# Side-chain changes in a minibinder against a Roseivivax DUF6455 protein

The binder, a 78-residue miniprotein, covered a largely helical surface of a DUF6455 domain-containing protein from Roseivivax, where arginines lay among hydrophobic and aromatic side chains. All structures and binding changes were computed from predicted interfaces, and none was measured.

Target sequence: MRPQPLGDPRRHLMRVRRMAKAIGADPAAARNSGVIEHAEWAEIVTRCRSCGAPERCDDWLDAHEESPDAMPGCLNARILEKLKP

Starting binder: DDLERFLRLVRRAAAKLKAKAERRDGGYSVLFIKASDNKYELYDEDLGWVLVQVDKRGRLVAIFESIEEAAEALLALQ

Co-folded model of the target and the binder:
């Protein structure tokens, strides 16, 4: 049985960006200060691409312009918390 | 145009690499860099100016989300 293909990288990049913005994380500042490298940012996006609930994520993001925490079940919740200023 | 300005900066930075860009439907460009096993994709206005480094199997290697980040990455390929 084949593994499932990863989700579209453009759509998931937008999802991670929107999730980060919603919770107040700043991946750009983290990259600029060396907290994460460009490869680590790519890993975060790839992890999002393996998520089994992208439609729930989209609905959550549409409903939560701001939130103190990432959507329950977001695979990147812990790492995005570390990217808060 | 912001895309054209960005491409000029990237091409100037990568001139030694013989890079060229092709615009694609869906608002992105693909950069072809002769000396690399990696492909670079440039996403535009809906995502901002994002340069994505992808290996030959299509896996994301790195993501650069500003003109400065992208130029630095391409210069480092020399």
């Amino acid at each position: 049985m084949r593994p499932q293909p990863l989700g579209d990288p453009r759509r998931h990049l937008m999802r991670v960006r929107r999730m980060a913005k919603a919770i107040g994380a700043d991946p750009a500042a983290a990259r600029n200060s060396g907290v994460i490298e460009h490869a680590e940012w790519a890993e975060i996006v790839t992890r999002c691409r393996s998520c089994g609930a992208p439609e729930r994520c989209d609905d959550w993001l549409d409903a939560h312009e701001e939130s103190p925490d990432a959507m329950p079940g977001c695979l990147n919740a812990r790492i995005l918390e570390k990217l808060k200023p | 145009d912001d895309l054209e300005r960005f491409l000029r900066l990237v091409r100037r930075a990568a001139a030694k690499l013989k890079a060229k860009a092709e615009r694609r439907d869906g608002g992105y460009s693909v950069l072809f860099i002769k000396a690399s096993d990696n492909k670079y994709e440039l996403y535009d206005e809906d995502l901002g100016w994002v340069l994505v480094q992808v290996d030959k199997r299509g896996r994301l290697v790195a993501i650069f989300e500003s003109i400065e980040e992208a130029a630095e990455a391409l210069l480092a390929l020399q």

Initially, binder Tyr28 and Tyr43 lay against target Arg10, while the binder's fourth strand ran alongside target His38, held by a backbone hydrogen bond from Ile63. Each variant was built on and compared with the current lead, the best design up to that point.

## The fourth strand and its surroundings

Combining V61F, A62F and E69A sent computed binding sharply down, and no reliable complex emerged. Binder Val61 and Ala62 had sat near target Ala39 and His38, where phenylalanines may have lacked room. The variant also removed binder Glu69's salt bridge to target Arg31.

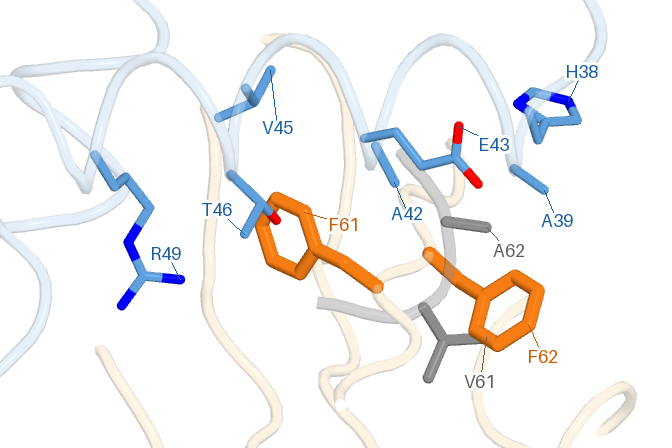
V61F and A62F near target His38, Ala39 and Ala42, with old side chains gray, new ones orange and target residues blue. Throughout, dashed lines are the polar contacts of just the one model drawn; the description keeps to bonds found in a majority of the models.

A variant carrying A62W, E65K and E69T was predicted to bind far worse and could not be placed with confidence. Besides enlarging binder position 62, it removed the glutamates paired with target Arg17 and Arg31, and the new lysine may have been repelled there.

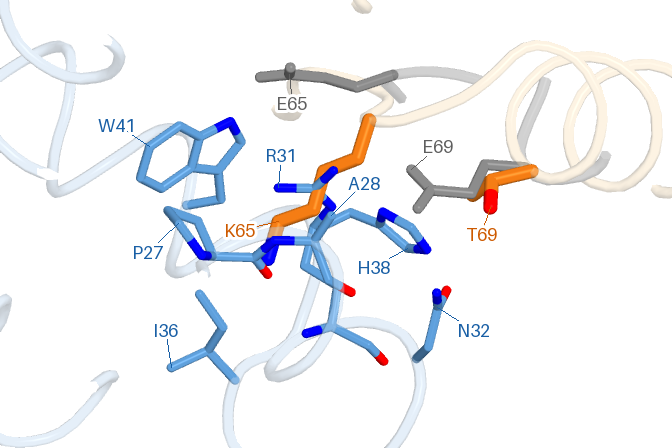
E65K and E69T, laid onto the earlier design's pose, near target Arg31, His38 and Trp41.

Y43L, G48Y and E69I together were expected to hurt greatly. Binder Tyr43 had rested on target Arg10 and Glu69 had bonded to target Arg31 and His38, whereas Gly48 had no steady partner. Without a dependable model, the cause remained unclear.

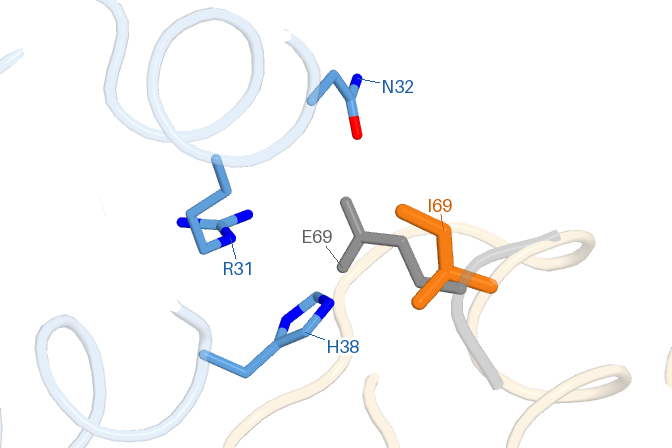
E69I near target Arg31, Asn32 and His38.

With G48D, F64Y and E65W, computed binding went up, and this variant became the current lead. Binder Trp65 exchanged the glutamate's salt bridge for broad contact with target Leu13, Val16, Arg17, Pro27, Ala28 and Trp41. Binder Tyr64 stayed on target His38, and Asp48 grazed target Arg17. Covering the mostly nonpolar patch plausibly outweighed the lost charge pairs, including binder Glu69's with target Arg31, although the changes were not separated.

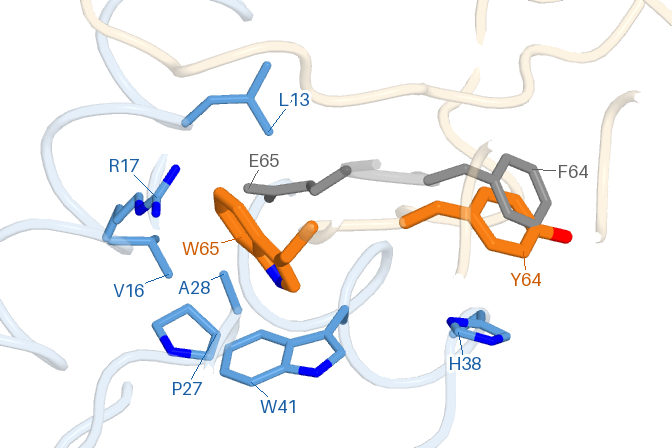
E65W and F64Y among target Leu13, Val16, Arg17, Pro27, Ala28, His38 and Trp41.

The set E45V, V61F and A62M was predicted to bind worse. Binder Val45 reached target Leu13 and Met14, Met62 extended from target His38 to Ala39, and Phe61 remained peripheral. However, binder Leu47 lost its hold on target Leu13, Met14 and Arg17, so the new contacts may have come at the expense of existing ones.

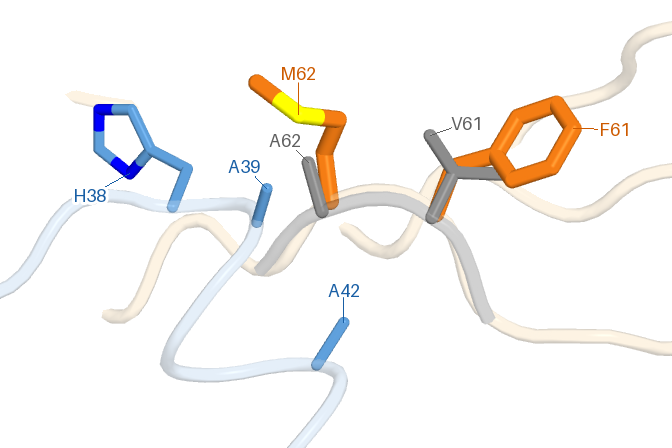
A62M and V61F beside target His38, Ala39 and Ala42.

## Around the rim of the site

L3R with V50T was expected to help, and the pair was carried forward. Binder position 3, in the first helix, had no steady target contact before or after, and Thr50, like the valine, only brushed target Arg17. Any benefit was probably indirect: binder Asp48 gained a salt bridge to target Arg17, and Trp65 reached target Val45.

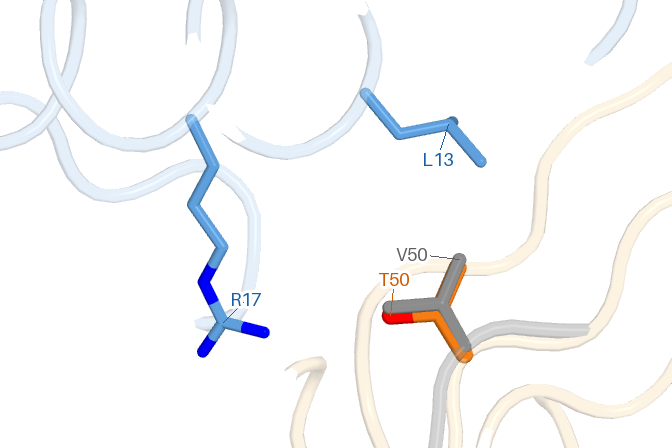
V50T near target Leu13 and Arg17.

Y64W alone drove computed binding far down and left the complex uncertain. Both phenylalanine and tyrosine at this binder position had lain against target His38, suggesting that the larger indole did not fit.

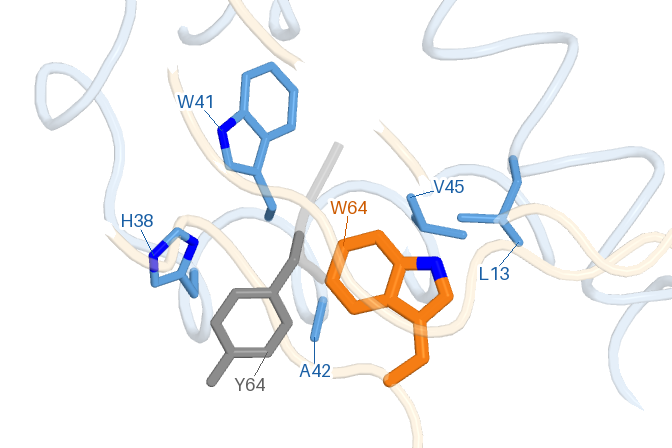
Y64W, laid onto the earlier design's pose, near target His38, Trp41, Ala42 and Val45.

A variant with L60Q, S66Y and E69Y was predicted to bind much worse. Binder Leu60 had covered target Ala42 and Val45, but the polar glutamine made only glancing contacts, a likely cost on a hydrophobic surface. Binder Tyr66 stayed on target Ala28, while Tyr69 lacked the glutamate's hydrogen bond to target Ser33. Binder Asp48 also lost its salt bridge.

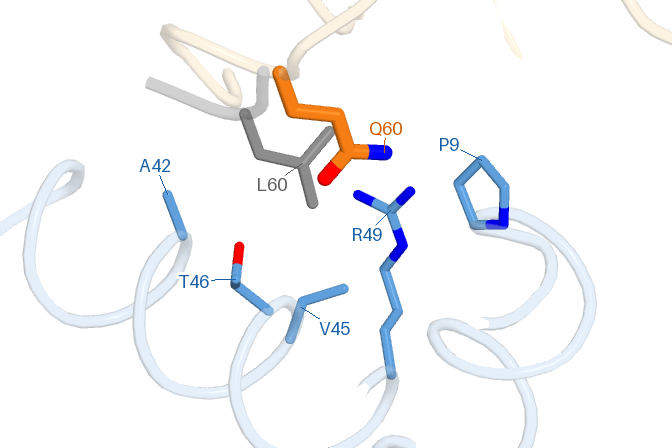
L60Q near target Pro9, Ala42, Val45 and Arg49.

Computed binding fell steeply with Y28S, which yielded no trustworthy placement. The tyrosine in this binder loop had lain against target Arg10. An aromatic face can support an arginine's long chain and flat charged group, which serine is presumably too small to do.

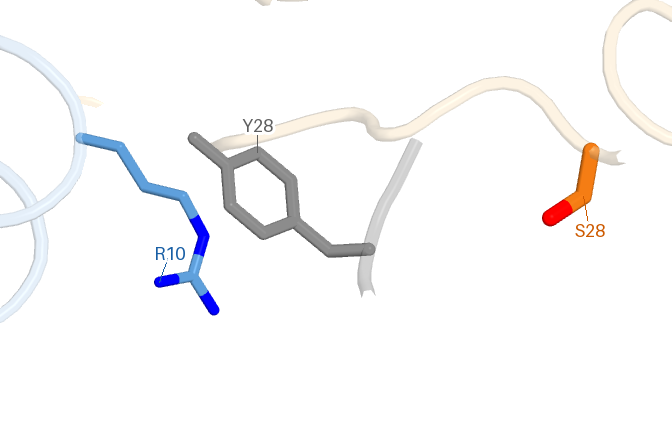
Y28S, laid onto the earlier design's pose, beside target Arg10.

## The central hairpin and its neighbors

L47F, T50I and V61A were together expected to hurt. Binder Leu47, in the loop between the second and third strands, had contacted target Leu13 and Met14 and made a backbone hydrogen bond to target Arg17. Phenylalanine kept none of this. Binder Ile50 gained contact with target Leu13, apparently without compensating, and Ala61 remained marginal.

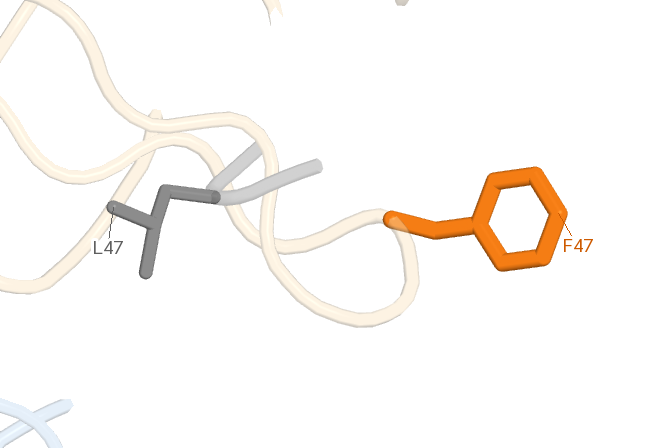
L47F, with the old binder laid onto the new pose and no target residue close enough to draw.

Computed binding also went down with L47Q, S66T and E69K. Binder Gln47 made no steady contact, Thr66 stayed on target Ala28, and Lys69 lost the hydrogen bond to target Ser33. As in the preceding variant, binder Val52 left target Leu13, hinting that replacing Leu47 shifted the hairpin.

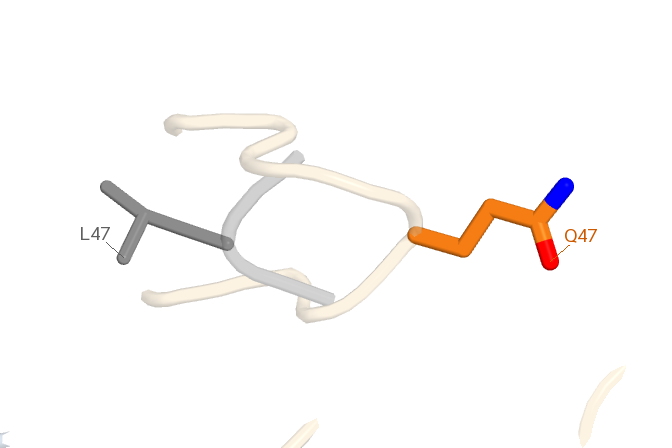
L47Q, with the old binder laid onto the new pose and no target residue near enough to show.

The single change D44Y was predicted to bind better and gave the next current lead. Neither side chain at this second-strand position steadily touched the target, so the effect appeared indirect. Binder Glu45 took over from Asp46 in the salt bridge to target Arg10, and both now contacted target Met14, while binder Leu47 withdrew from target Leu13 and Met14.

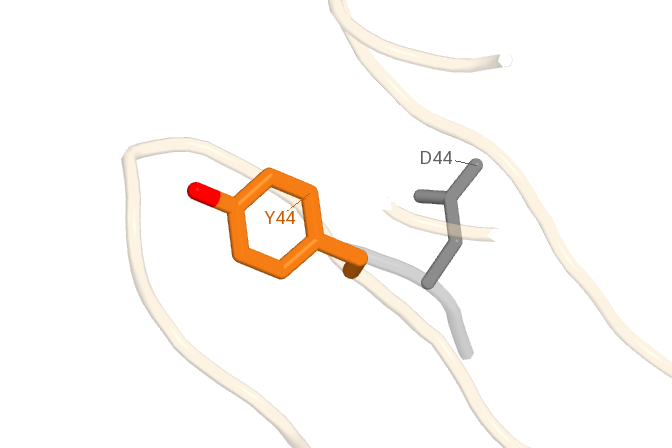
D44Y, with no target residue close enough to draw.

For T50R, S66W and E69Y, computed binding dropped heavily and no credible complex formed. Binder Thr50 had by then settled against target Leu13, whereas Ser66 and Glu69 scarcely met the target. An arginine near target Arg17 may have been repelled, but the added aromatic bulk could also have contributed.

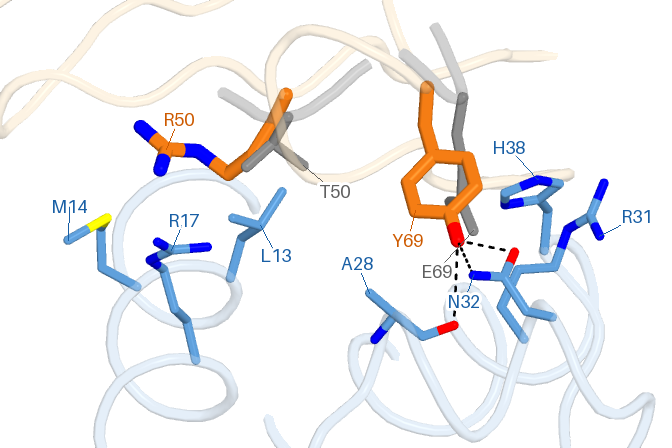
E69Y and T50R near target Leu13, Arg17, Arg31 and His38.

E45K paired with S66V was expected to hurt severely. Binder Val66 made closer contact with target Ala28, but Lys45 lost the salt bridge to target Arg10 and only skimmed target Met14. Binder Tyr28 also left that arginine, although Glu41 now paired with it. Charge reversal was the likelier cause, but it was not tested alone.

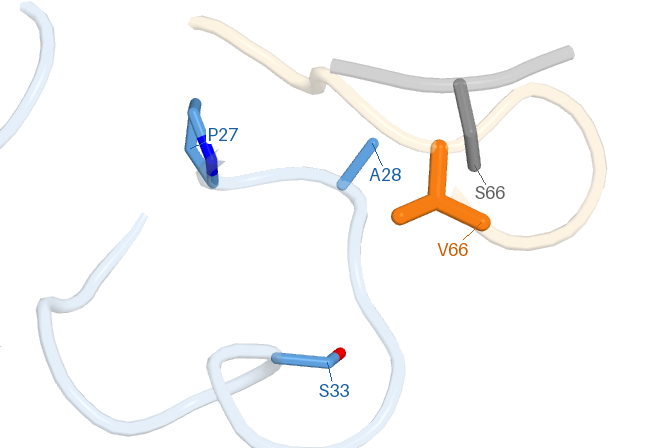
S66V beside target Pro27, Ala28 and Ser33.

## The binder's contacts with target His38, Arg17 and Arg10

A62L by itself was predicted to bind worse. The leucine kept the alanine's contact with target His38 and added target Ala39. Since every enlargement of binder position 62 had occurred in a poorer variant, a small side chain probably lets the strand sit closer.

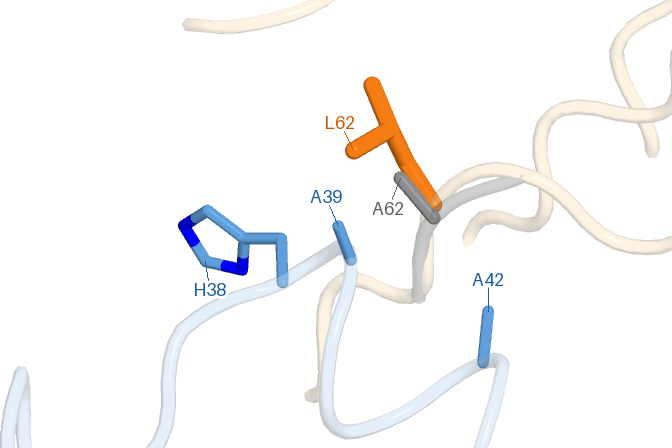
A62L beside target His38, Ala39 and Ala42.

D48G, a return to the starting residue, brought computed binding far down. Binder Asp48 had formed salt bridges with target Arg17 and Lys21, whereas glycine hardly reached Arg17. New contacts from binder Leu47 evidently did not replace this charge pairing.

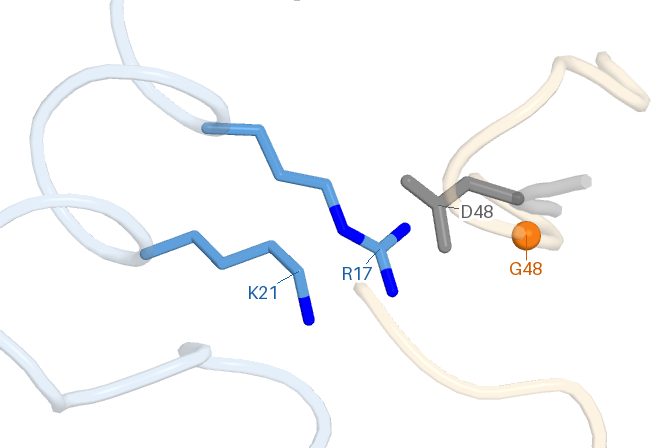
D48G near target Arg17 and Lys21.

Y28H was expected to hurt, even though the histidine still lay against target Arg10. Together with the larger loss for serine, this suggested that a smaller ring only partly substitutes for the binder's tyrosine.

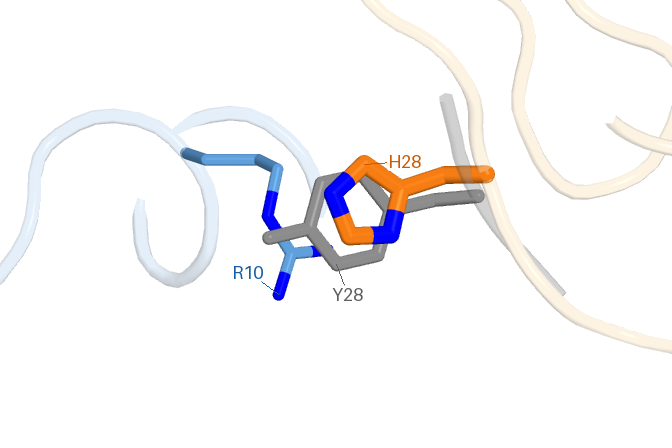
Y28H beside target Arg10.

With Y43F, D46N and V52I, computed binding went down. Binder Phe43 retained the tyrosine's contacts with target Arg10 and Leu13, and Ile52 remained at the fringe. Binder Asn46 lost the aspartate's contact with target Met14, and Trp65 slipped from target Val16 and Val45. No single change could be held responsible.

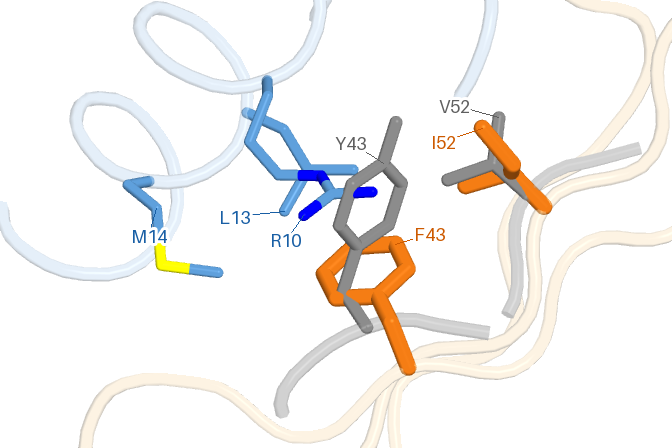
Y43F and V52I near target Arg10, Leu13 and Met14.

## The interface as a whole

The best design carried L3R, D44Y, G48D, V50T, F64Y and E65W. It had a confidently modelled interface and was predicted to bind far better than the starting binder.

Final binder: DDRERFLRLVRRAAAKLKAKAERRDGGYSVLFIKASDNKYELYYEDLDWTLVQVDKRGRLVAIYWSIEEAAEALLALQ

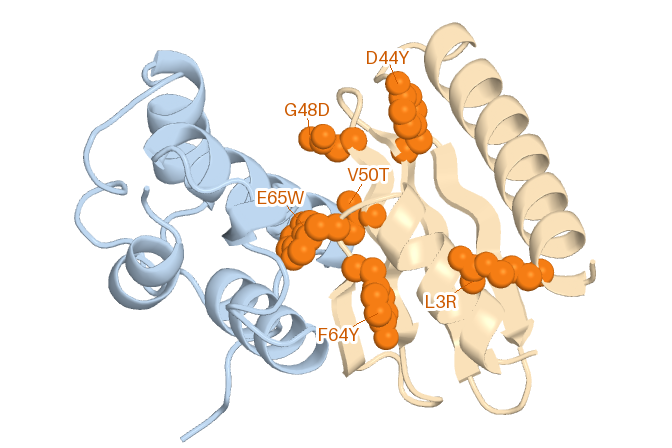
The final complex, with the target pale blue, the binder pale orange and side chains differing from the start as orange spheres.

The predictions favored a binder that met the target's positive charges with acids and covered its nonpolar patches. Single changes supported aspartate at binder position 48 for target Arg17 and Lys21, tyrosine at 28 for target Arg10, and tyrosine at 44, acting indirectly. Combined changes pointed to tryptophan at 65 for the patch around target Val16 and Trp41, glutamate at 45 for target Arg10, and leucine at 60 for target Val45. Binder Tyr43 and Thr50 covered target Leu13.

Beside target His38, the models favored keeping binder Ile63 and its backbone pairing, flanked by alanine at 62 and a ring no larger than tyrosine at 64. They disfavored extra bulk at those flanking positions, smaller residues at 28, removal of the acid at 48 and, less certainly, positive charges facing the target's arginines.